Q: What surface does this nanobody cover on its target, a Staphylococcus helix-turn-helix protein that binds the mecA promoter region?
Target sequence: MDRQSFTDLIQTKFKMVRIEAGYTQDTMAQTIGLSKKTLVQIEKERVLPNWTTCISICALFRDSEVLNSTFGCDPLEIVSNNFKKSLCISKPCTNK
Starting nanobody: QVQLQESGGGSVQAGGSLKLSCAASGRTFSDYVVGWFRQAPGQDREFVATIDSDGDTLYADSVKGRFTISRDNAKNTGYLQMNSLKPEDTAVYYCAAWRPTDEPGRRPRKYWGQGTQVTVSS

Structure prediction before any mutation:
């Protein structure tokens, strides 16, 4: 999965992950280190989340059924494989 | 504290419809998010839909346009109308409910039903 496709998926699933976790927008913004304004814009699909936001979502919401279903594997494996690809180290995710 | 009971599952031919119900007891859940999840054999549990206390809904891409979540707070009951059913929709469907938190670093307790089987034959 390339970086753009990963970022697009995180954007489209962002609100679902927040609702699943049981967080208000304020709580989610505090949890992942965003302003509420930026979070609202991401959820309205007006702004793509930056790379560090995408990593934070995968790390902090690793147990998310939304993310696990979306990637077909552990969300941290997606992040690790994307990073290790640029270092020539990778482990494939199984995308059923 | 909150107990959830699903009903309305069953077998149906592809293209058919079913309506699931999730009755809550022990406490009113009008300020809870109500969610539906499903799990097919050998698969991880999958998010299907949620409805919050304001009636705002979210759907998984796989069900958008075919499934409609709703709630009746007077009856303490959530619903999932499933239309245009496909064999891929075959799963045990679970209702869940939770109250959003304003406390970072803490997750609210989720209450789960026992599940109801939905089987879609081709």
């Amino acid at each position: 999965m390339d970086r753009q496709s990963f970022t697009d998926l995180i954007q489209t699933k962002f609100k679902m992950v927040r609702i699943e976790a049981g967080y208000t927008q304020d709580t989610m913004a505090q949890t992942i280190g965003l302003s509420k304004k930026t979070l609202v814009q991401i959820e309205k699909e007006r702004v793509l989340p930056n790379w560090t936001t995408c990593i934070s979502i995968c790390a902090l919401f690793r147990d998310s059924e939304v993310l696990n279903s979306t990637f077909g594997c552990d969300p941290l494996e997606i992040v690790s494989n994307n990073f290790k690809k640029s270092l020539c180290i990778s482990k494939p995710c199984t995308n059923k | 504290q909150v107990q959830l009971q699903e009903s309305g599952g069953g077998s149906v031919q592809a293209g058919g419809s079913l309506k699931l119900s999730c009755a809550a007891s022990g406490r009113t859940f009008s300020d809870y998010v109500v969610g539906w999840f499903r799990q097919a054999p050998g698969q991880d549990r999958e998010f299907v839909a949620t409805i919050d206390s304001d009636g705002d809904t979210l759907y998984a891409d796989s069900v958008k346009g075919r499934f409609t979540i709703s709630r009746d707070n007077a009856k303490n009951t959530g619903y999932l109308q499933m239309n245009s059913l496909k064999p891929e929709d075959t799963a045990v469907y679970y209702c869940a409910a939770w109250r959003p938190t304003d406390e970072p670093g803490r997750r609210p307790r989720k209450y789960w039903g026992q599940g109801t089987q939905v089987t879609v034959s081709s």

A: It covers the target's helix from K13 to A21, the G22–T24 loop, the following helix through T27 and Q30, and a patch from L60 to V66. The nanobody uses CDR2, CDR3 and framework residues, numbered sequentially along its chain. All structures and binding effects here are computational predictions, not measurements.

Q: Call the best design so far the template. Is a candidate with T50->D in CDR2 and R107->F in CDR3 predicted to outperform it?

A: No, it falls far short. T50 rests against target I19, while R107 touches target A21, Y23 and F61, hydrogen-bonds to L60's backbone and pairs with D63. Phenylalanine cannot make those polar links, but no reliable pose emerges, and neither mutation can be singled out.

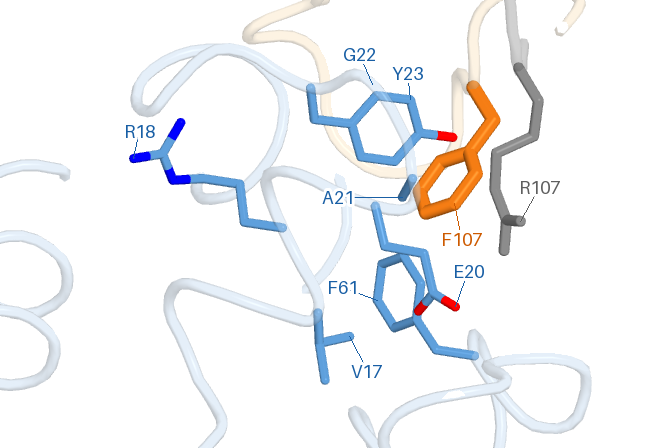
R107->F, overlaid on the template's pose near target A21, Y23 and F61, with the old side chain gray, the new orange and target residues blue. Only one of the repeated predictions is pictured each time, with dashes for its possible hydrogen bonds; the text goes by what most predictions agree on, which may be fewer bonds.

Q: Does L58->Y in CDR2 with P108->L in CDR3 improve predicted binding?

A: No, it declines sharply. L58 lies against target K15, M16 and I19, and P108 against G22. Added bulk or lost loop rigidity might matter, but the candidate's placement is too uncertain to tell.

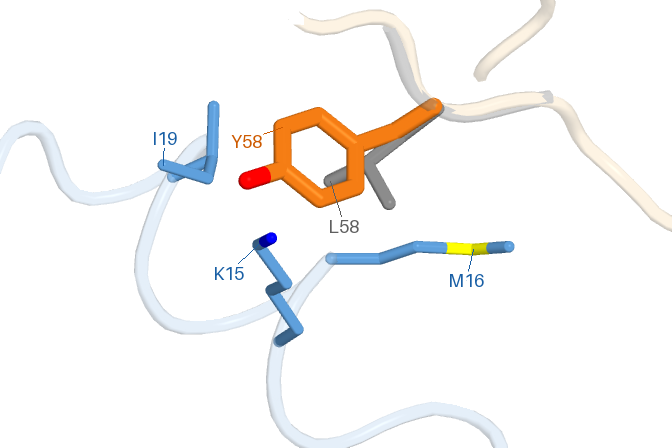
L58->Y, overlaid on the template's pose beside target K15, M16 and I19.

Q: Is E103->S with R107->V, both in CDR3, a predicted gain, loss or neutral?

A: A loss. E103 only grazes target Y23 and T27, so losing arginine's reach and charge is the more tempting explanation, though without a trustworthy pose it remains a guess.

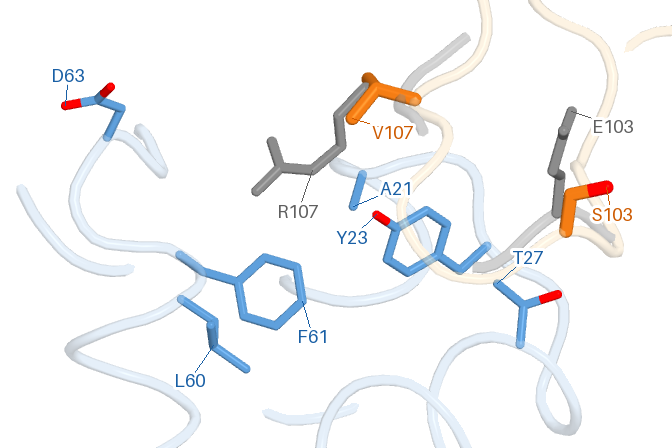
E103->S and R107->V near target Y23, T27, F61 and D63.

Q: Going by the predictions, would I regret ordering T101->S with D102->E in CDR3?

A: No, binding improves greatly, and this becomes the template. Serine keeps threonine's backbone hydrogen bonds to target G22 and T27 and its contact with Y23, while E102 merely brushes T27. Binder G105 gains a backbone hydrogen bond to target T31, suggesting a better-seated loop. The credit belongs to the pair.

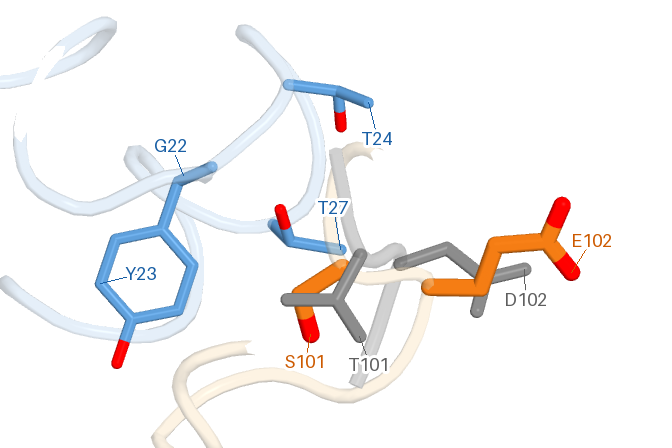
T101->S and D102->E beside target G22, Y23, T24 and T27.

Q: Is E103->D likely to gain or lose affinity?

A: Likely to lose a great deal. Either acid just skims target Y23 and T27. However, binder G105 loses its bond to target T31 as P104 gains a backbone bond to target Y23, so the shorter side chain may reshape the loop.

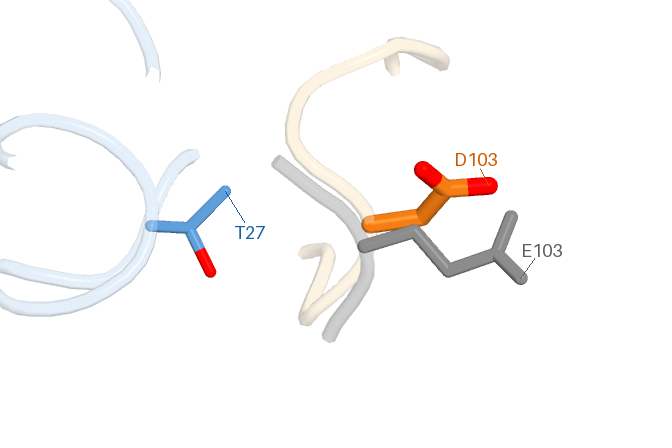
E103->D beside target T27.

Q: Does S101->A with R107->H beat the template in the predictions?

A: No, it does far worse, with no dependable pose. Alanine drops a hydroxyl beside target Y23, and histidine is shorter than arginine and mostly uncharged, a poor partner for target D63. Either could contribute.

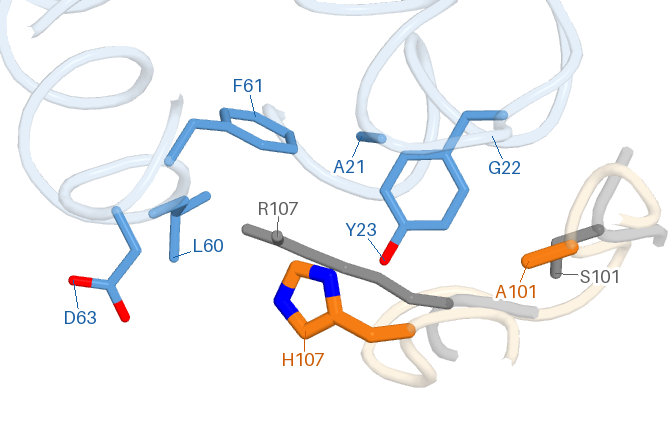
S101->A and R107->H near target G22, Y23, F61 and D63.

Q: Does modelled binding improve with P104->I in CDR3?

A: No, it drops steeply. Proline sits against target T27 and Q30, whereas isoleucine keeps only Q30, and binder G105 loses its bond to target T31. Proline's ring probably holds this turn in shape.

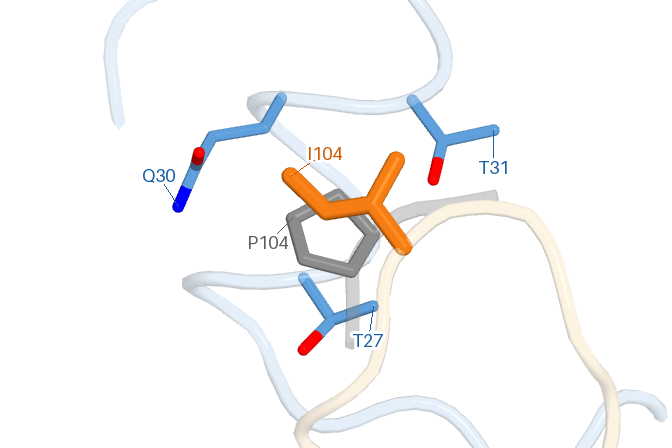
P104->I beside target T27, Q30 and T31.

Q: How would you label the prediction for D52->E in CDR2?

A: A gain, and it is carried forward. Aspartate makes no lasting target contact, while glutamate, one carbon longer, reaches target I19. That extra packing plausibly explains it.

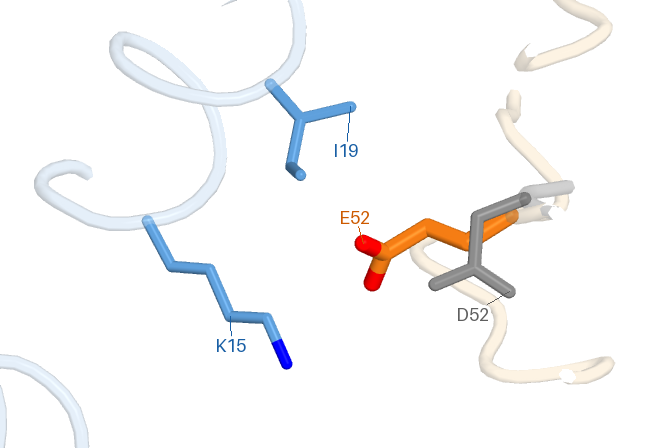
D52->E near target K15 and I19.

Q: Would W98->M in CDR3 be an order to regret?

A: Probably, since predicted binding gets much worse. Methionine still touches target I19 and E20 and adds G22, but lacks tryptophan's hydrogen bond to the I19 backbone. Binder E52 gains a salt bridge to target R18, yet framework F37 and R45 lose packing on target E65, and F47 on V66. Tryptophan may set the whole nanobody's orientation.

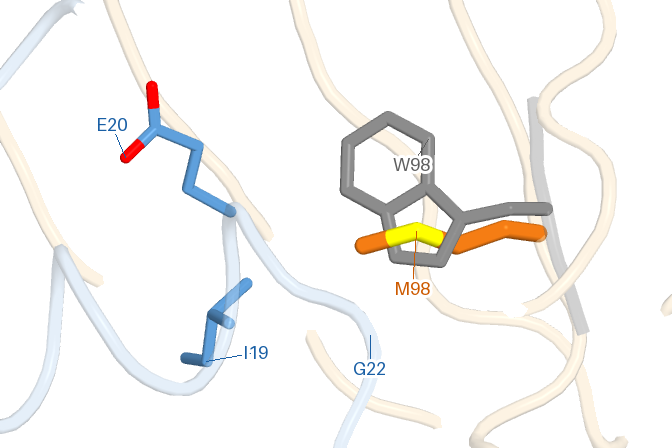
W98->M beside target I19, E20 and G22.

Q: Which way should affinity move with T50->I and E102->W?

A: It is expected to fall a long way. Isoleucine replaces a small polar residue against target I19, and tryptophan adds bulk where glutamate hardly meets target T27. With no credible pose, the cause stays unresolved.

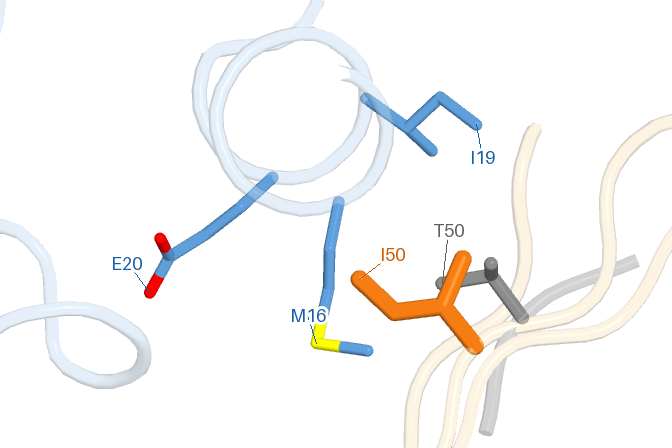
T50->I near target M16, I19 and E20.

Q: Is S101->G predicted to outperform the template?

A: No, it underperforms. Glycine keeps the backbone bond to target G22 but loses the Y23 packing and the T27 bond. Having no side chain probably loosens this stretch.

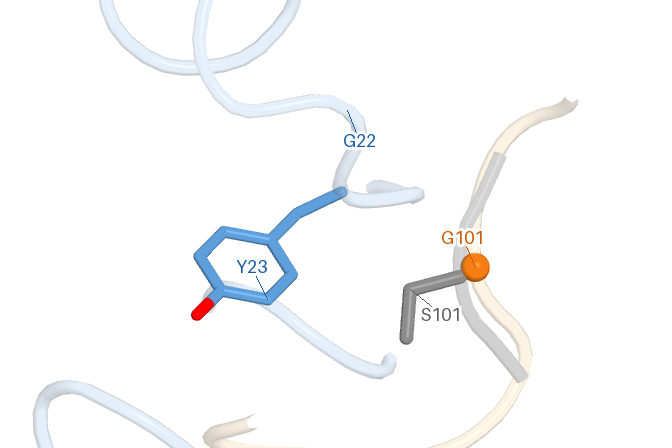
S101->G beside target G22 and Y23.

Q: Does P100->L in CDR3 improve computed binding?

A: Yes, and it joins the template. Proline scarcely reaches target G22 and T24, whereas leucine nestles against both, plus I19 and Y23. Binder V33 also meets target I19, although R107 leaves target A21. Leucine seems to fill underused space where the helix meets the loop.

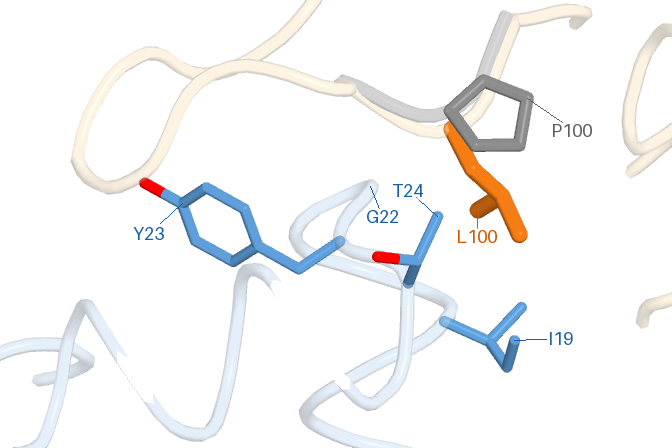
P100->L beside target I19, G22, Y23 and T24.

Q: Is L58->Y alone a predicted gain, loss or neutral?

A: A loss. Tyrosine hydrogen-bonds to target K15 and still touches M16, but gives up I19. The salt bridge that binder E52 makes to target K15 in the current template also disappears. The new bond apparently cannot repay those losses.

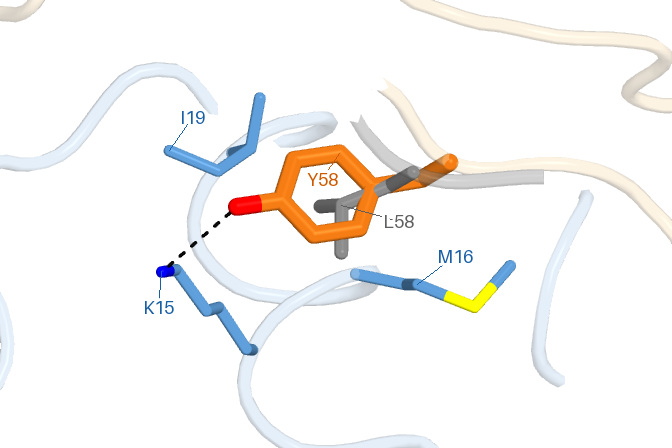
L58->Y beside target K15, M16 and I19.

Q: Would I regret ordering T50->R?

A: Probably, as predicted binding is far weaker and no convincing pose remains. A long, charged side chain likely fits poorly against target I19. The aspartate and isoleucine candidates also fared badly, though both carried second mutations.

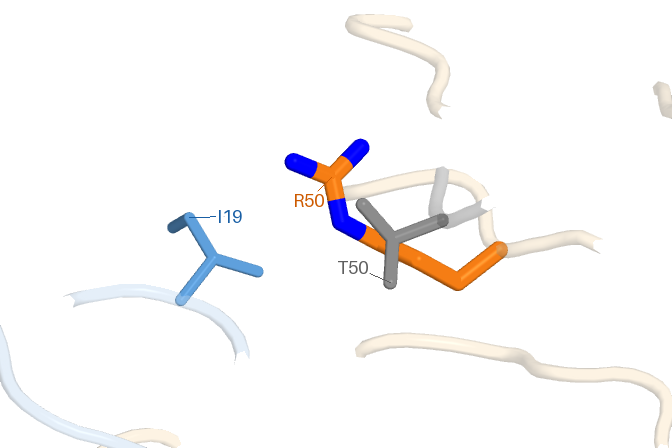
T50->R beside target I19.

Q: Is L100->Y with S101->V likely to gain or lose affinity?

A: Likely to lose heavily. Tyrosine keeps leucine's partners, but valine loses the backbone bond to target T27. Binder P104 and P108 pick up target T31 and A21, while E52, G105 and R107 lose their links to target K15, T31 and Y23, respectively. The combined bulk may displace the loop.

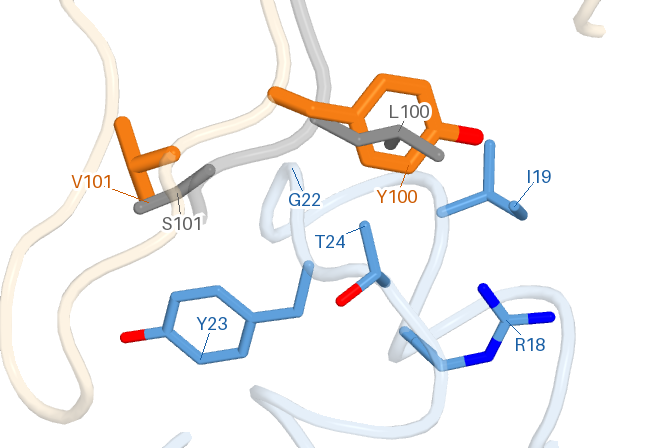
L100->Y and S101->V near target I19, G22, Y23 and T24.

Q: Does E102->S with R107->G come out ahead in the predictions?

A: No, it falls behind. Glycine forfeits arginine's contacts with target L60, F61 and D63. Binder S102 and S101 gain backbone bonds to target T27 and T24, but S101, P104 and G105 lose contacts with target Y23, T27 and T31. Both arginine's absence and a shifted loop could matter.

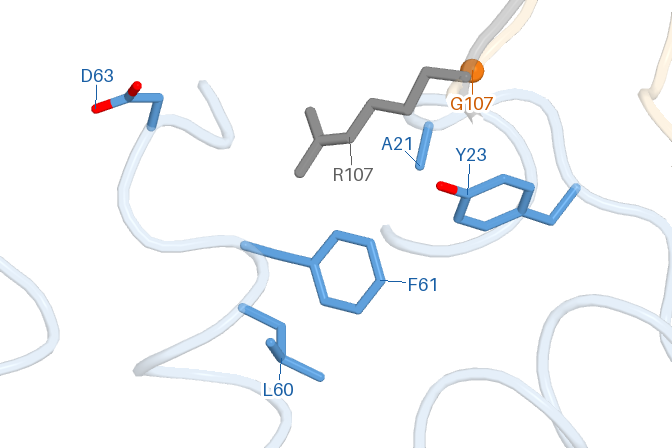
R107->G near target Y23, L60, F61 and D63.

Q: Does E52->W with L100->S improve predicted binding?

A: No, it declines severely, and the pose is unreliable. Tryptophan cannot form a salt bridge with target K15, and serine offers little of leucine's nonpolar surface to target I19 and Y23. Their effects cannot be separated.

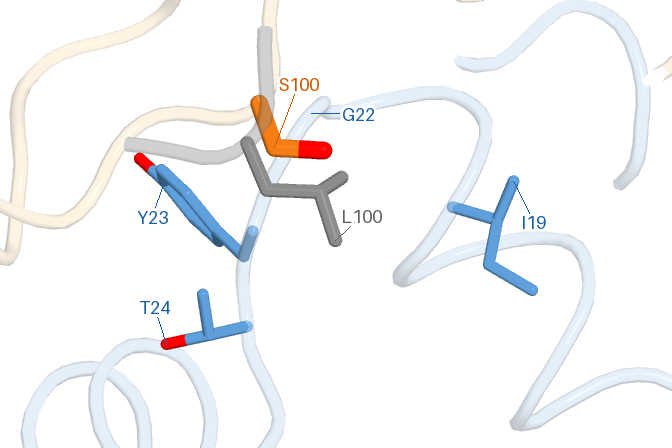
L100->S near target I19, G22, Y23 and T24.

Q: What label does the prediction give W98->F with L100->V?

A: A large loss. Phenylalanine, like methionine, cannot hydrogen-bond to the target's I19 backbone, and the shorter valine keeps target Y23 and T24 but misses I19 and G22. Binder V33 also leaves target I19, and E52 loses its bridge to target K15. Together the mutations appear to loosen the grip on this helix.

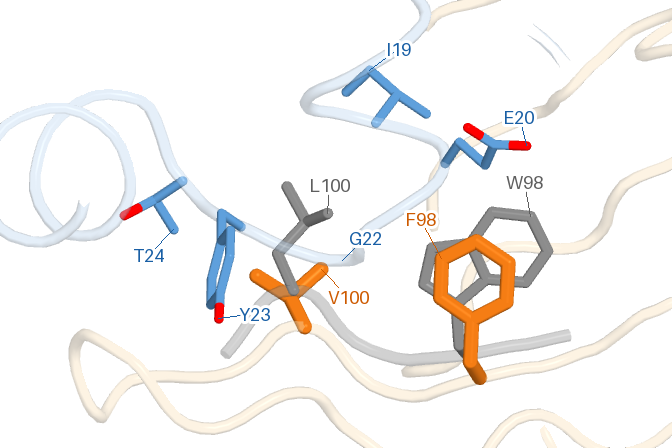
W98->F and L100->V beside target I19, E20, G22, Y23 and T24.

Q: Which design is best overall?

A: The one carrying D52->E, P100->L, T101->S and D102->E, which has a confidently modelled interface and is predicted to bind far better than the start.
Final nanobody: QVQLQESGGGSVQAGGSLKLSCAASGRTFSDYVVGWFRQAPGQDREFVATIESDGDTLYADSVKGRFTISRDNAKNTGYLQMNSLKPEDTAVYYCAAWRLSEEPGRRPRKYWGQGTQVTVSS

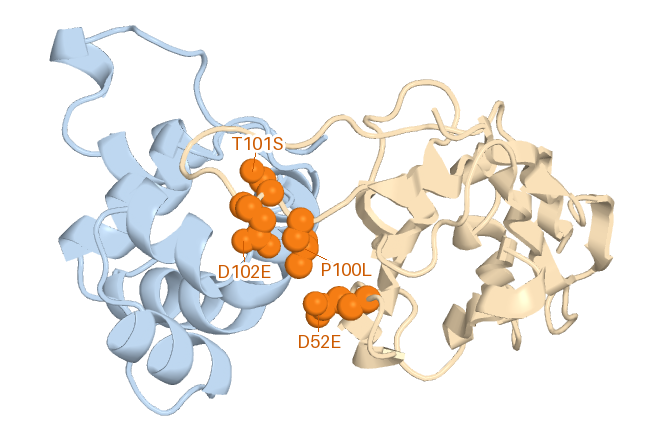
The final complex, with the target pale blue, the binder pale orange and side chains that differ from the start as orange spheres.

Q: What does this target want from a binder?

A: The predictions favor close packing around target I19, from binder V33, T50, E52, L58, W98 and L100. That means a small threonine at 50, leucines at 58 and 100, and a tryptophan at 98 that also hydrogen-bonds to the target backbone. Binder acids E52, D56 and D61 meet target K15 and K13, while framework F37, R45 and F47 cover target E65 and V66.

Along target G22 to T31, they favor a CDR3 with serine at 101, glutamates at 102 and 103, and proline at 104, in a shape that lets G105 bond to target T31. Arginine at 107 suits target F61 and D63, though it is only ever replaced alongside another mutation.

They disfavor arginine at binder position 50, tyrosine at 58, glycine at 101, and losing the hydrogen-bond donor at 98. Even a residue that hardly touches the target, such as binder E103, can be costly to shorten.